The binder covered a largely helical surface of a phosphopantetheine-binding protein from an unclassified Nocardia, where hydrophobic side chains lay among polar and charged ones. It was a nanobody, numbered here sequentially along its chain, as is the target. All structures and binding outcomes were predicted, not measured.

Target sequence: MTATTTKVASYITSSFARDLVGTELPGDADLHAMGIVNSLGLVRLVSWVGQEFDIPVAELDFTPDQFHTVDRIVEFIRIHTDRRP

Starting nanobody, the first lead: QVQLVESGGGLVQAGGSLRLSCAASGFIAGILFTRWYRQAPGKEREWVAAIILVNGTTYYADSVKGRFTISRDNAKNTVYLQMNSLKPEDTAVYYCNVNKIIEDFKSAEYWGQGTQVTVSA

Modelled complex:
């Protein structure tokens, strides 16, 4: 698990799924289908990603599909940061 | 389900200032971004500035950076665009736009009617 993956997963569990704190959230778990993140939660999550990783999300061709899983969120972060591996 | 009303446009001399307002009403929960766009006659609509409402993070097009400031007043559900050092090139209809997260990880956009800004030489 990368440092980015860990940071994203930890934010999600602590913010939206307190019963999963201390367990590993699979990177391919569908956050919407599992009921972990709802529409207001997505607002918070997108906003956090933009601020935490300094990504200008309001300028981007953003769609909510990009935030369905931790793996997709991490990919979004990698694409939109100029220091990604 | 979201209504946007822009105000504050008008005629101003080059070098002057105006403050635009975008008042949101209706079902405003879930608004993620509020943005300003502008469209000059015969040109494509272009993005100007944006704010993320939950944390206040702002973004600007290069053409307005340092001259325009986007801000919010949470109590009034209003977003402002303070326009300083105005140039004739800033002449356009200015539109407010919101991107709102809705059910099932979808989004919706809403537009205001626009407010005219005219900057004379």
């Amino acid at each position: 698990m990368t440092a980015t993956t860990t940071k994203v997963a930890s934010y999600i569990t602590s913010s939206f799924a307190r019963d999963l704190v201390g367990t590993e959230l699979p990177g391919d778990a569908d956050l919407h289908a599992m009921g972990i993140v709802n529409s207001l939660g997505l607002v918070r999550l997108v906003s956090w990603v933009g601020q935490e990783f300094d990504i200008p999300v309001a300028e981007l061709d953003f769609t909510p599909d990009q935030f369905h899983t931790v793996d997709r969120i991490v990919e979004f972060i990698r694409i939109h940061t100029d220091r990604r591996p | 389900q979201v209504q946007l009303v822009e105000s504050g446009g008008g005629l101003v001399q080059a070098g002057g200032s105006l403050r635009l307002s975008c008042a949101a009403s209706g079902f405003i929960a879930g608004i993620l971004f509020t943005r300003w766009y502008r469209q000059a006659p015969g040109k494509e609509r272009e993005w100007v500035a944006a704010i993320i409402l939950v944390n206040g993070t702002t973004y600007y097009a290069d053409s307005v950076k340092g001259r325009f400031t986007i801000s919010r007043d949470n109590a009034k559900n209003t977003v402002y665009l303070q326009m300083n050092s105005l140039k004739p090139e800033d002449t356009a209809v200015y539109y407010c736009n919101v991107n709102k997260i809705i059910e099932d990880f979808k989004s919706a956009e809403y537009w205001g009617q626009g407010t005219q800004v005219t900057v004379s030489a």

## Candidate 1: F105M

Following F105M, predicted binding to the target was reduced. The binder's Phe105, in CDR3, had sat against target His32, Val37, Leu42, Pro64, Phe67 and His68. The methionine variant could not be placed reliably, but a slim, flexible chain probably filled this pocket less well than a ring.

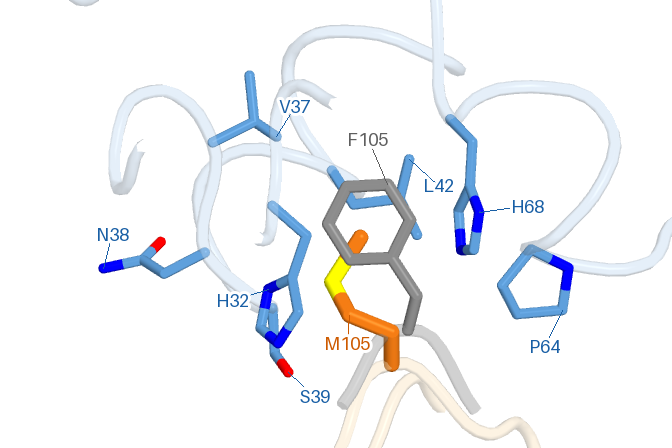
F105M beside target His32, Leu42 and Pro64, with the old side chain gray, the new one orange and target residues blue. The close-ups each come from a single predicted structure, whose polar contacts are dashed; the text follows the consensus of the predictions, so the two can differ.

## Candidate 2: L32Y

Relative to the current lead, L32Y weakened the predicted interaction. The binder's Leu32, in CDR1, had rested on a hydrophobic patch of target Val43, Val46 and Phe62. No dependable pose emerged with tyrosine, whose longer ring and polar hydroxyl may have suited the patch poorly.

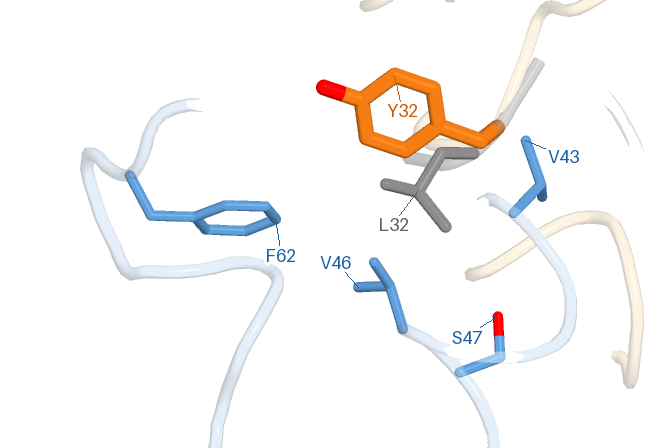
L32Y with target Val43, Val46 and Phe62.

## Candidate 3: G30R/D104Y/F105Y

G30R/D104Y/F105Y gave a binder predicted to be looser than the current lead. The binder's Gly30 had only grazed target Leu40 and Val43, and its Asp104 had grazed target His32. Tyrosine kept a ring at 105 but added a hydroxyl. With the pose uncertain and three changes combined, none could be singled out.

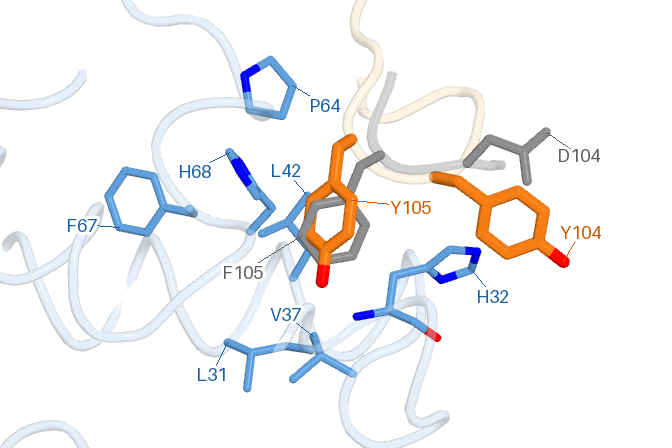
F105Y and D104Y with target His32, Val37 and Phe67.

## Candidate 4: D104S/F105G/K106L

The modeled complex suggested that D104S/F105G/K106L loosened binding. The binder's Asp104 and Lys106 had lain at the margins, near target His32 and Pro64 respectively, whereas glycine removed the whole pocket-filling side chain at 105. That loss was a plausible cause, though it was not isolated and the variant's placement was unclear.

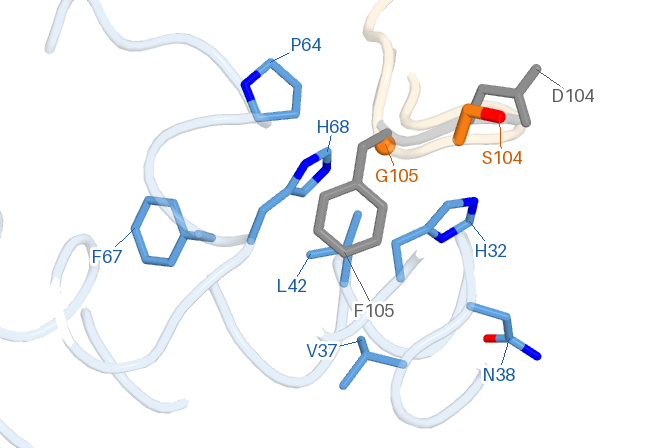
F105G and D104S with target His32, Leu42 and Phe67.

## Candidate 5: G30E/N55G/I101R

G30E/N55G/I101R yielded a binder predicted to grip the target less firmly. The binder's Asn55, in CDR2, had hydrogen-bonded to target Gln51 and the backbone of target Ser47. Its Ile101, in CDR3, had nestled against target Ser39, Leu42, Val43 and Phe62. No convincing pose resulted. Removing the amide and bringing charges at 30 and 101 near hydrophobic surface could each have hurt.

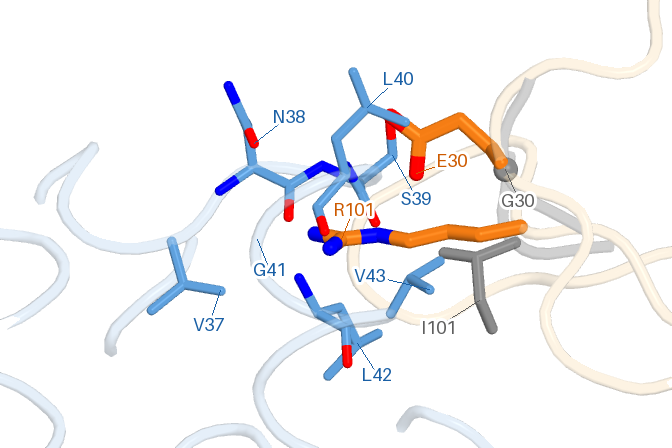
I101R and G30E, laid onto the earlier design's pose, with target Leu40, Leu42 and Val43.

## Candidate 6: F105W

Following F105W, predicted binding was enhanced. Tryptophan kept all the phenylalanine's partners and also reached target Leu31. It hydrogen-bonded to the backbone of target Val37, while its own backbone bonded to target Ser39. The pocket apparently had room for a larger ring system, and a use for the indole NH that phenylalanine lacks. This candidate became the current lead.

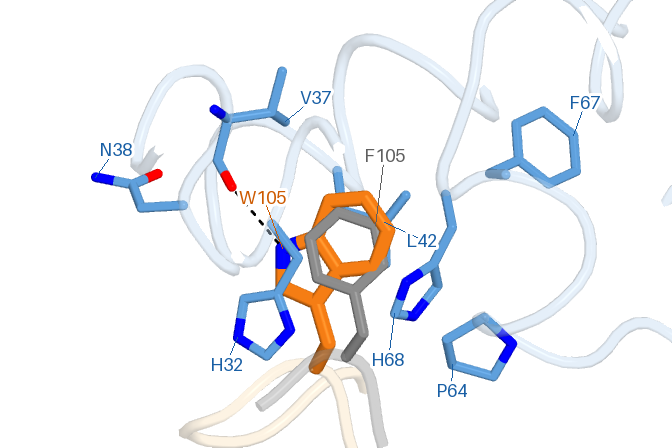
F105W with target His32, Val37, Leu42 and Phe67.

## Candidate 7: A50V

Relative to the current lead, A50V made the predicted interaction much weaker. The binder's Ala50, in CDR2, had made only glancing contact with target Ala58, and the variant had no trustworthy pose. Branching may have crowded neighboring binder residues, but so slight a contact did not explain so large a loss.

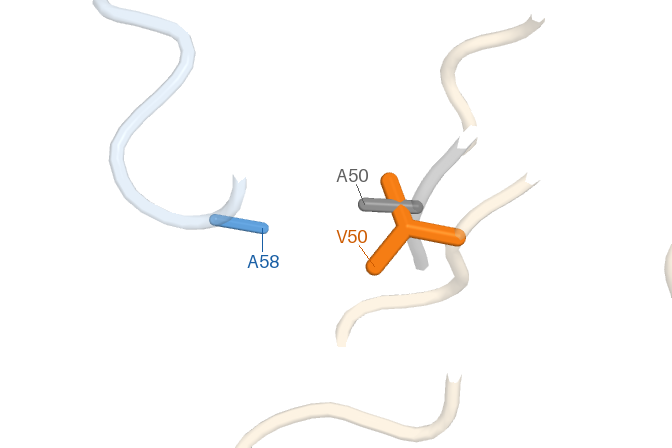
A50V with target Ala58.

## Candidate 8: G30F

With G30F, the binder was predicted to be looser than the current lead. Where glycine had skimmed the target, the new CDR1 ring lay against target Leu40. However, the backbone of binder Trp105 lost its hydrogen bond to target Ser39. The added bulk may have shifted the fit, showing how a local gain can carry a cost elsewhere.

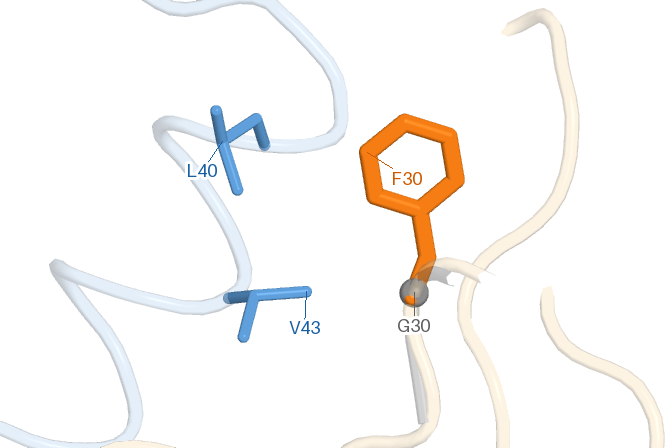
G30F with target Leu40 and Val43.

## Candidate 9: A50T/N55H/Y59D

Modeling suggested that A50T/N55H/Y59D loosened binding greatly. In the current lead, binder Tyr59 lay against target Ile55 and Pro56 and hydrogen-bonded to the backbones of target Gly50 and Ile55. Aspartate offered neither its reach nor its ring. The other changes replaced the hydrogen-bonding binder Asn55 and again put a branched residue at 50. The pose was unresolved, and any of the three could have contributed.

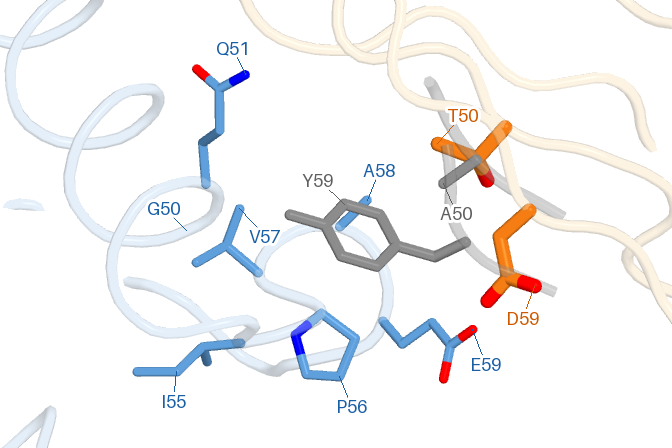
Y59D and A50T with target Ile55, Pro56 and Ala58.

## Candidate 10: W105D

W105D yielded a binder expected to grip far less firmly than the current lead. A short, charged side chain replaced the indole that had filled the pocket around target Val37, Leu42 and Phe67. No reliable pose was found, but aspartate would probably leave the pocket underfilled and be costly to strip of water.

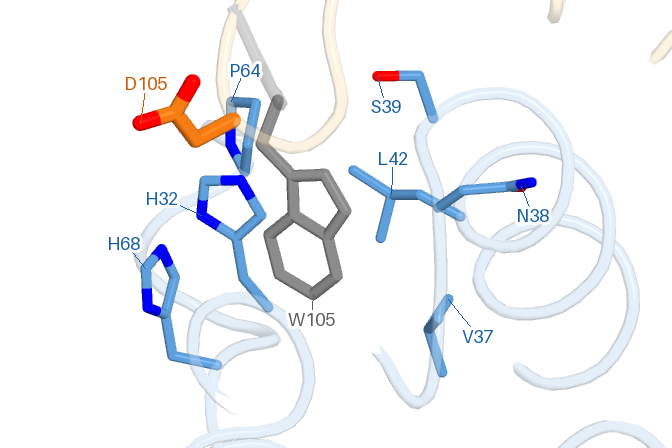
W105D, laid onto the earlier design's pose, with target Val37, Leu42 and Pro64.

## Candidate 11: S107M

Following S107M, predicted binding improved. The binder's Ser107, in CDR3, had met only target Pro64. Methionine kept that contact and extended to target Phe62, probably covering hydrophobic surface that the short, polar serine could not reach. The change was carried forward with F105W.

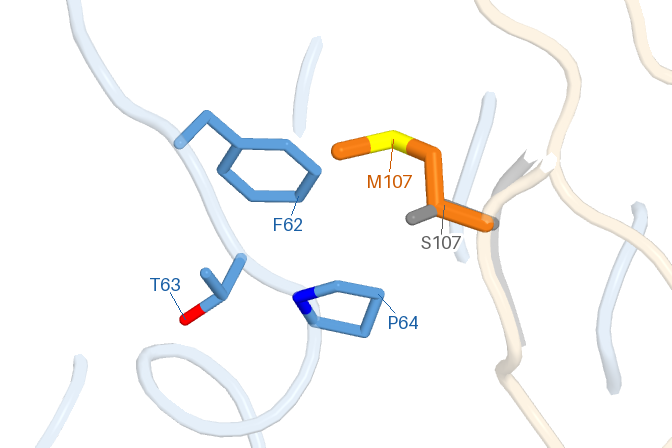
S107M with target Phe62 and Pro64.

## Candidate 12: G30A/I102L/E103P

Relative to the current lead, G30A/I102L/E103P strengthened the predicted interaction. Binder Ala30 settled against target Ser39. Binder Pro103 formed a backbone hydrogen bond to target His32, whereas the glutamate had merely brushed target Ser39. Binder Leu102 lost the backbone bond that isoleucine had made to that serine.

Elsewhere, binder Val54 gained contact with target Val43, binder Ile52 eased away from target Ser47 and Val57, and binder Asn55 lost its bond to target Gln51. Proline may have stiffened CDR3 usefully, but these mixed shifts gave no single explanation. All three changes entered the lead.

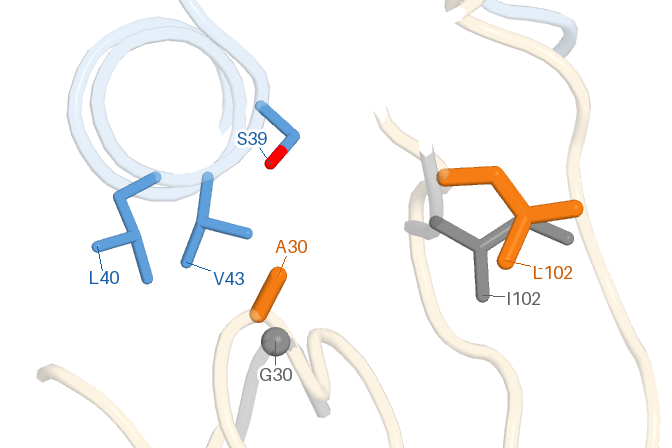
G30A and I102L with target Ser39, Leu40 and Val43.

## Candidate 13: A29D

With A29D, the binder was predicted to be about as tight as the current lead. Both alanine and aspartate at this CDR1 position made only marginal contact with target Leu40, so the charge probably stayed in solvent. The change was not kept.

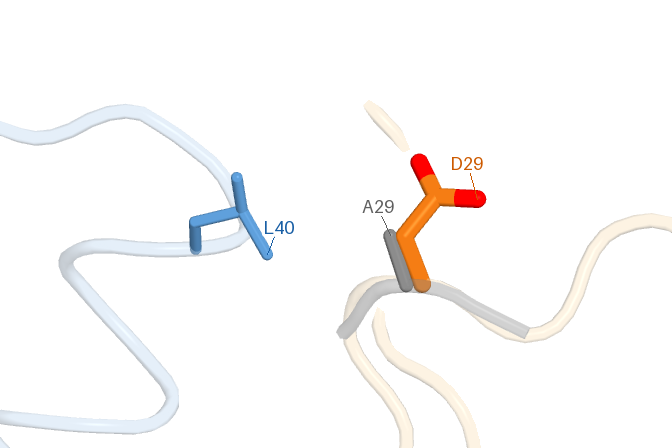
A29D with target Leu40.

## Candidate 14: R35Y/I52V/T57R

The modeled complex suggested that R35Y/I52V/T57R tightened binding. Binder Tyr35, in CDR1, preserved the arginine's hydrogen bond to the backbone of target Ala58 and also packed against that residue. In CDR2, Val52 sat against target Ser47, which isoleucine had only grazed.

Binder Thr57 had lacked a steady partner, but the longer, positive arginine lay along target Gln51 and formed a salt bridge with target Asp54. Binder Asn55 also regained its bond to target Gln51. Each change could have helped, and the three were carried forward together.

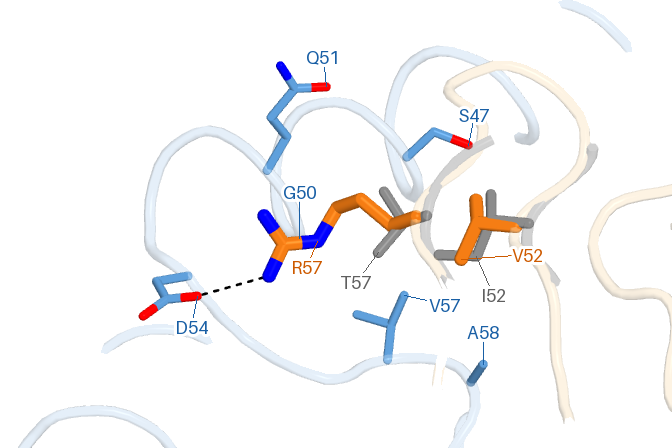
I52V and T57R with target Ser47, Gln51 and Asp54.

## Candidate 15: Y35M/L102H/M107Y

Y35M/L102H/M107Y yielded a binder predicted to grip much less firmly than the current lead. Binder Met35 still touched target Ala58 but, lacking a hydroxyl, lost the hydrogen bond. Binder His102 stayed peripheral, and binder Tyr107 kept methionine's partners, target Phe62 and Pro64. Binder Ile101 gained contact with target Phe62, while binder Arg57 stopped packing against target Gln51. The missing bond may have mattered, though these modest differences hardly accounted for the size of the drop.

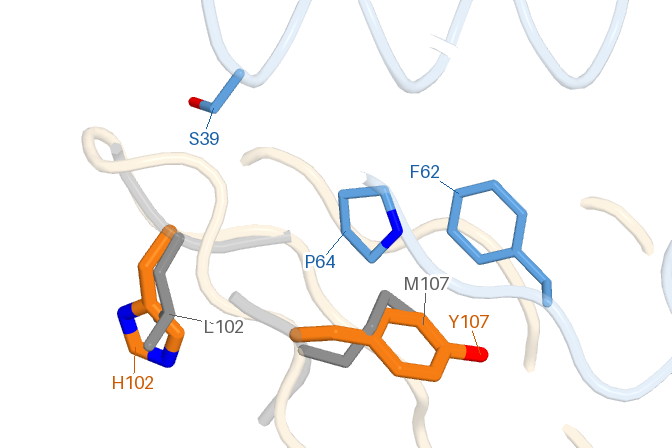
M107Y and L102H with target Ser39, Phe62 and Pro64.

## Candidate 16: A50V/L102R/P103Q

Following A50V/L102R/P103Q, predicted binding was reduced. Binder Val50 now pressed against target Ala58, but binder Val52 lost its contact with target Ser47. Binder Arg102 only skimmed target Ser39, and binder Gln103 retained the backbone bond to target His32. The result fitted the earlier suspicion of crowding at 50, although giving up proline's rigidity may also have played a part.

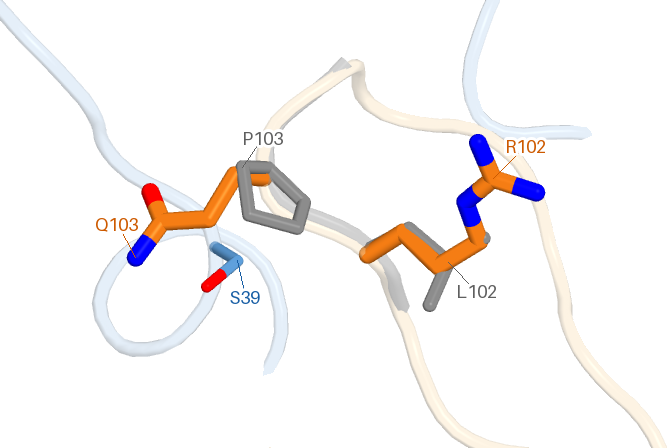
P103Q and L102R with target Ser39.

## The resulting design

Candidate 14 was the best overall, combining G30A/R35Y/I52V/T57R/I102L/E103P/F105W/S107M. It was predicted to bind far better than the starting nanobody, with a confidently modeled interface.

Final sequence: QVQLVESGGGLVQAGGSLRLSCAASGFIAAILFTYWYRQAPGKEREWVAAIVLVNGRTYYADSVKGRFTISRDNAKNTVYLQMNSLKPEDTAVYYCNVNKILPDWKMAEYWGQGTQVTVSA

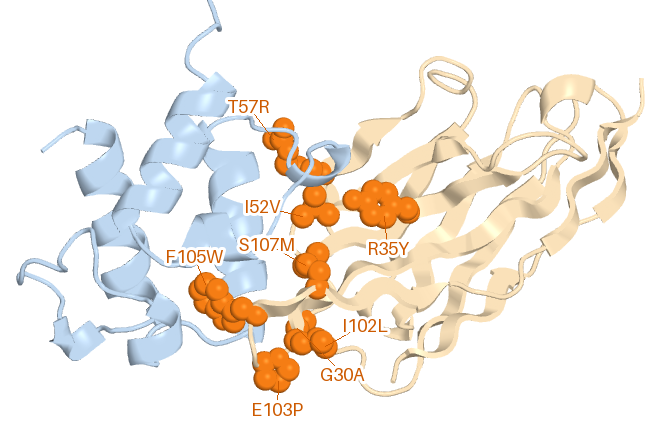
The final complex, with the target pale blue, the binder pale orange and side chains that differ from the start as orange spheres.

## What the target wants

The predictions favored a large aromatic at binder position 105, with tryptophan the best tried, in the pocket of target His32, Val37, Leu42, Pro64, Phe67 and His68. Nearby they favored nonpolar, nonaromatic side chains: binder Leu32 and Ile101 around target Val43, and binder Met107 across target Phe62 and Pro64.

Around target Pro56 to Glu59, the preferred design used aromatic packing from binder Phe33, Tyr35, Trp47 and Tyr59, with Tyr35 also donating a hydrogen bond. Along target Ser47 to Asp54, it paired compact valines at binder positions 52 and 54 with the amide of binder Asn55 and the positive charge of binder Arg57. Alanine at 30 and proline at 103 were favored too, but like Tyr35, Val52 and Arg57 they arrived only in combinations.

The predictions argued against bulk at binder positions 30 and 50, tyrosine at 32, and a slimmer or charged side chain at 105, while position 29 tolerated a negative charge without benefit.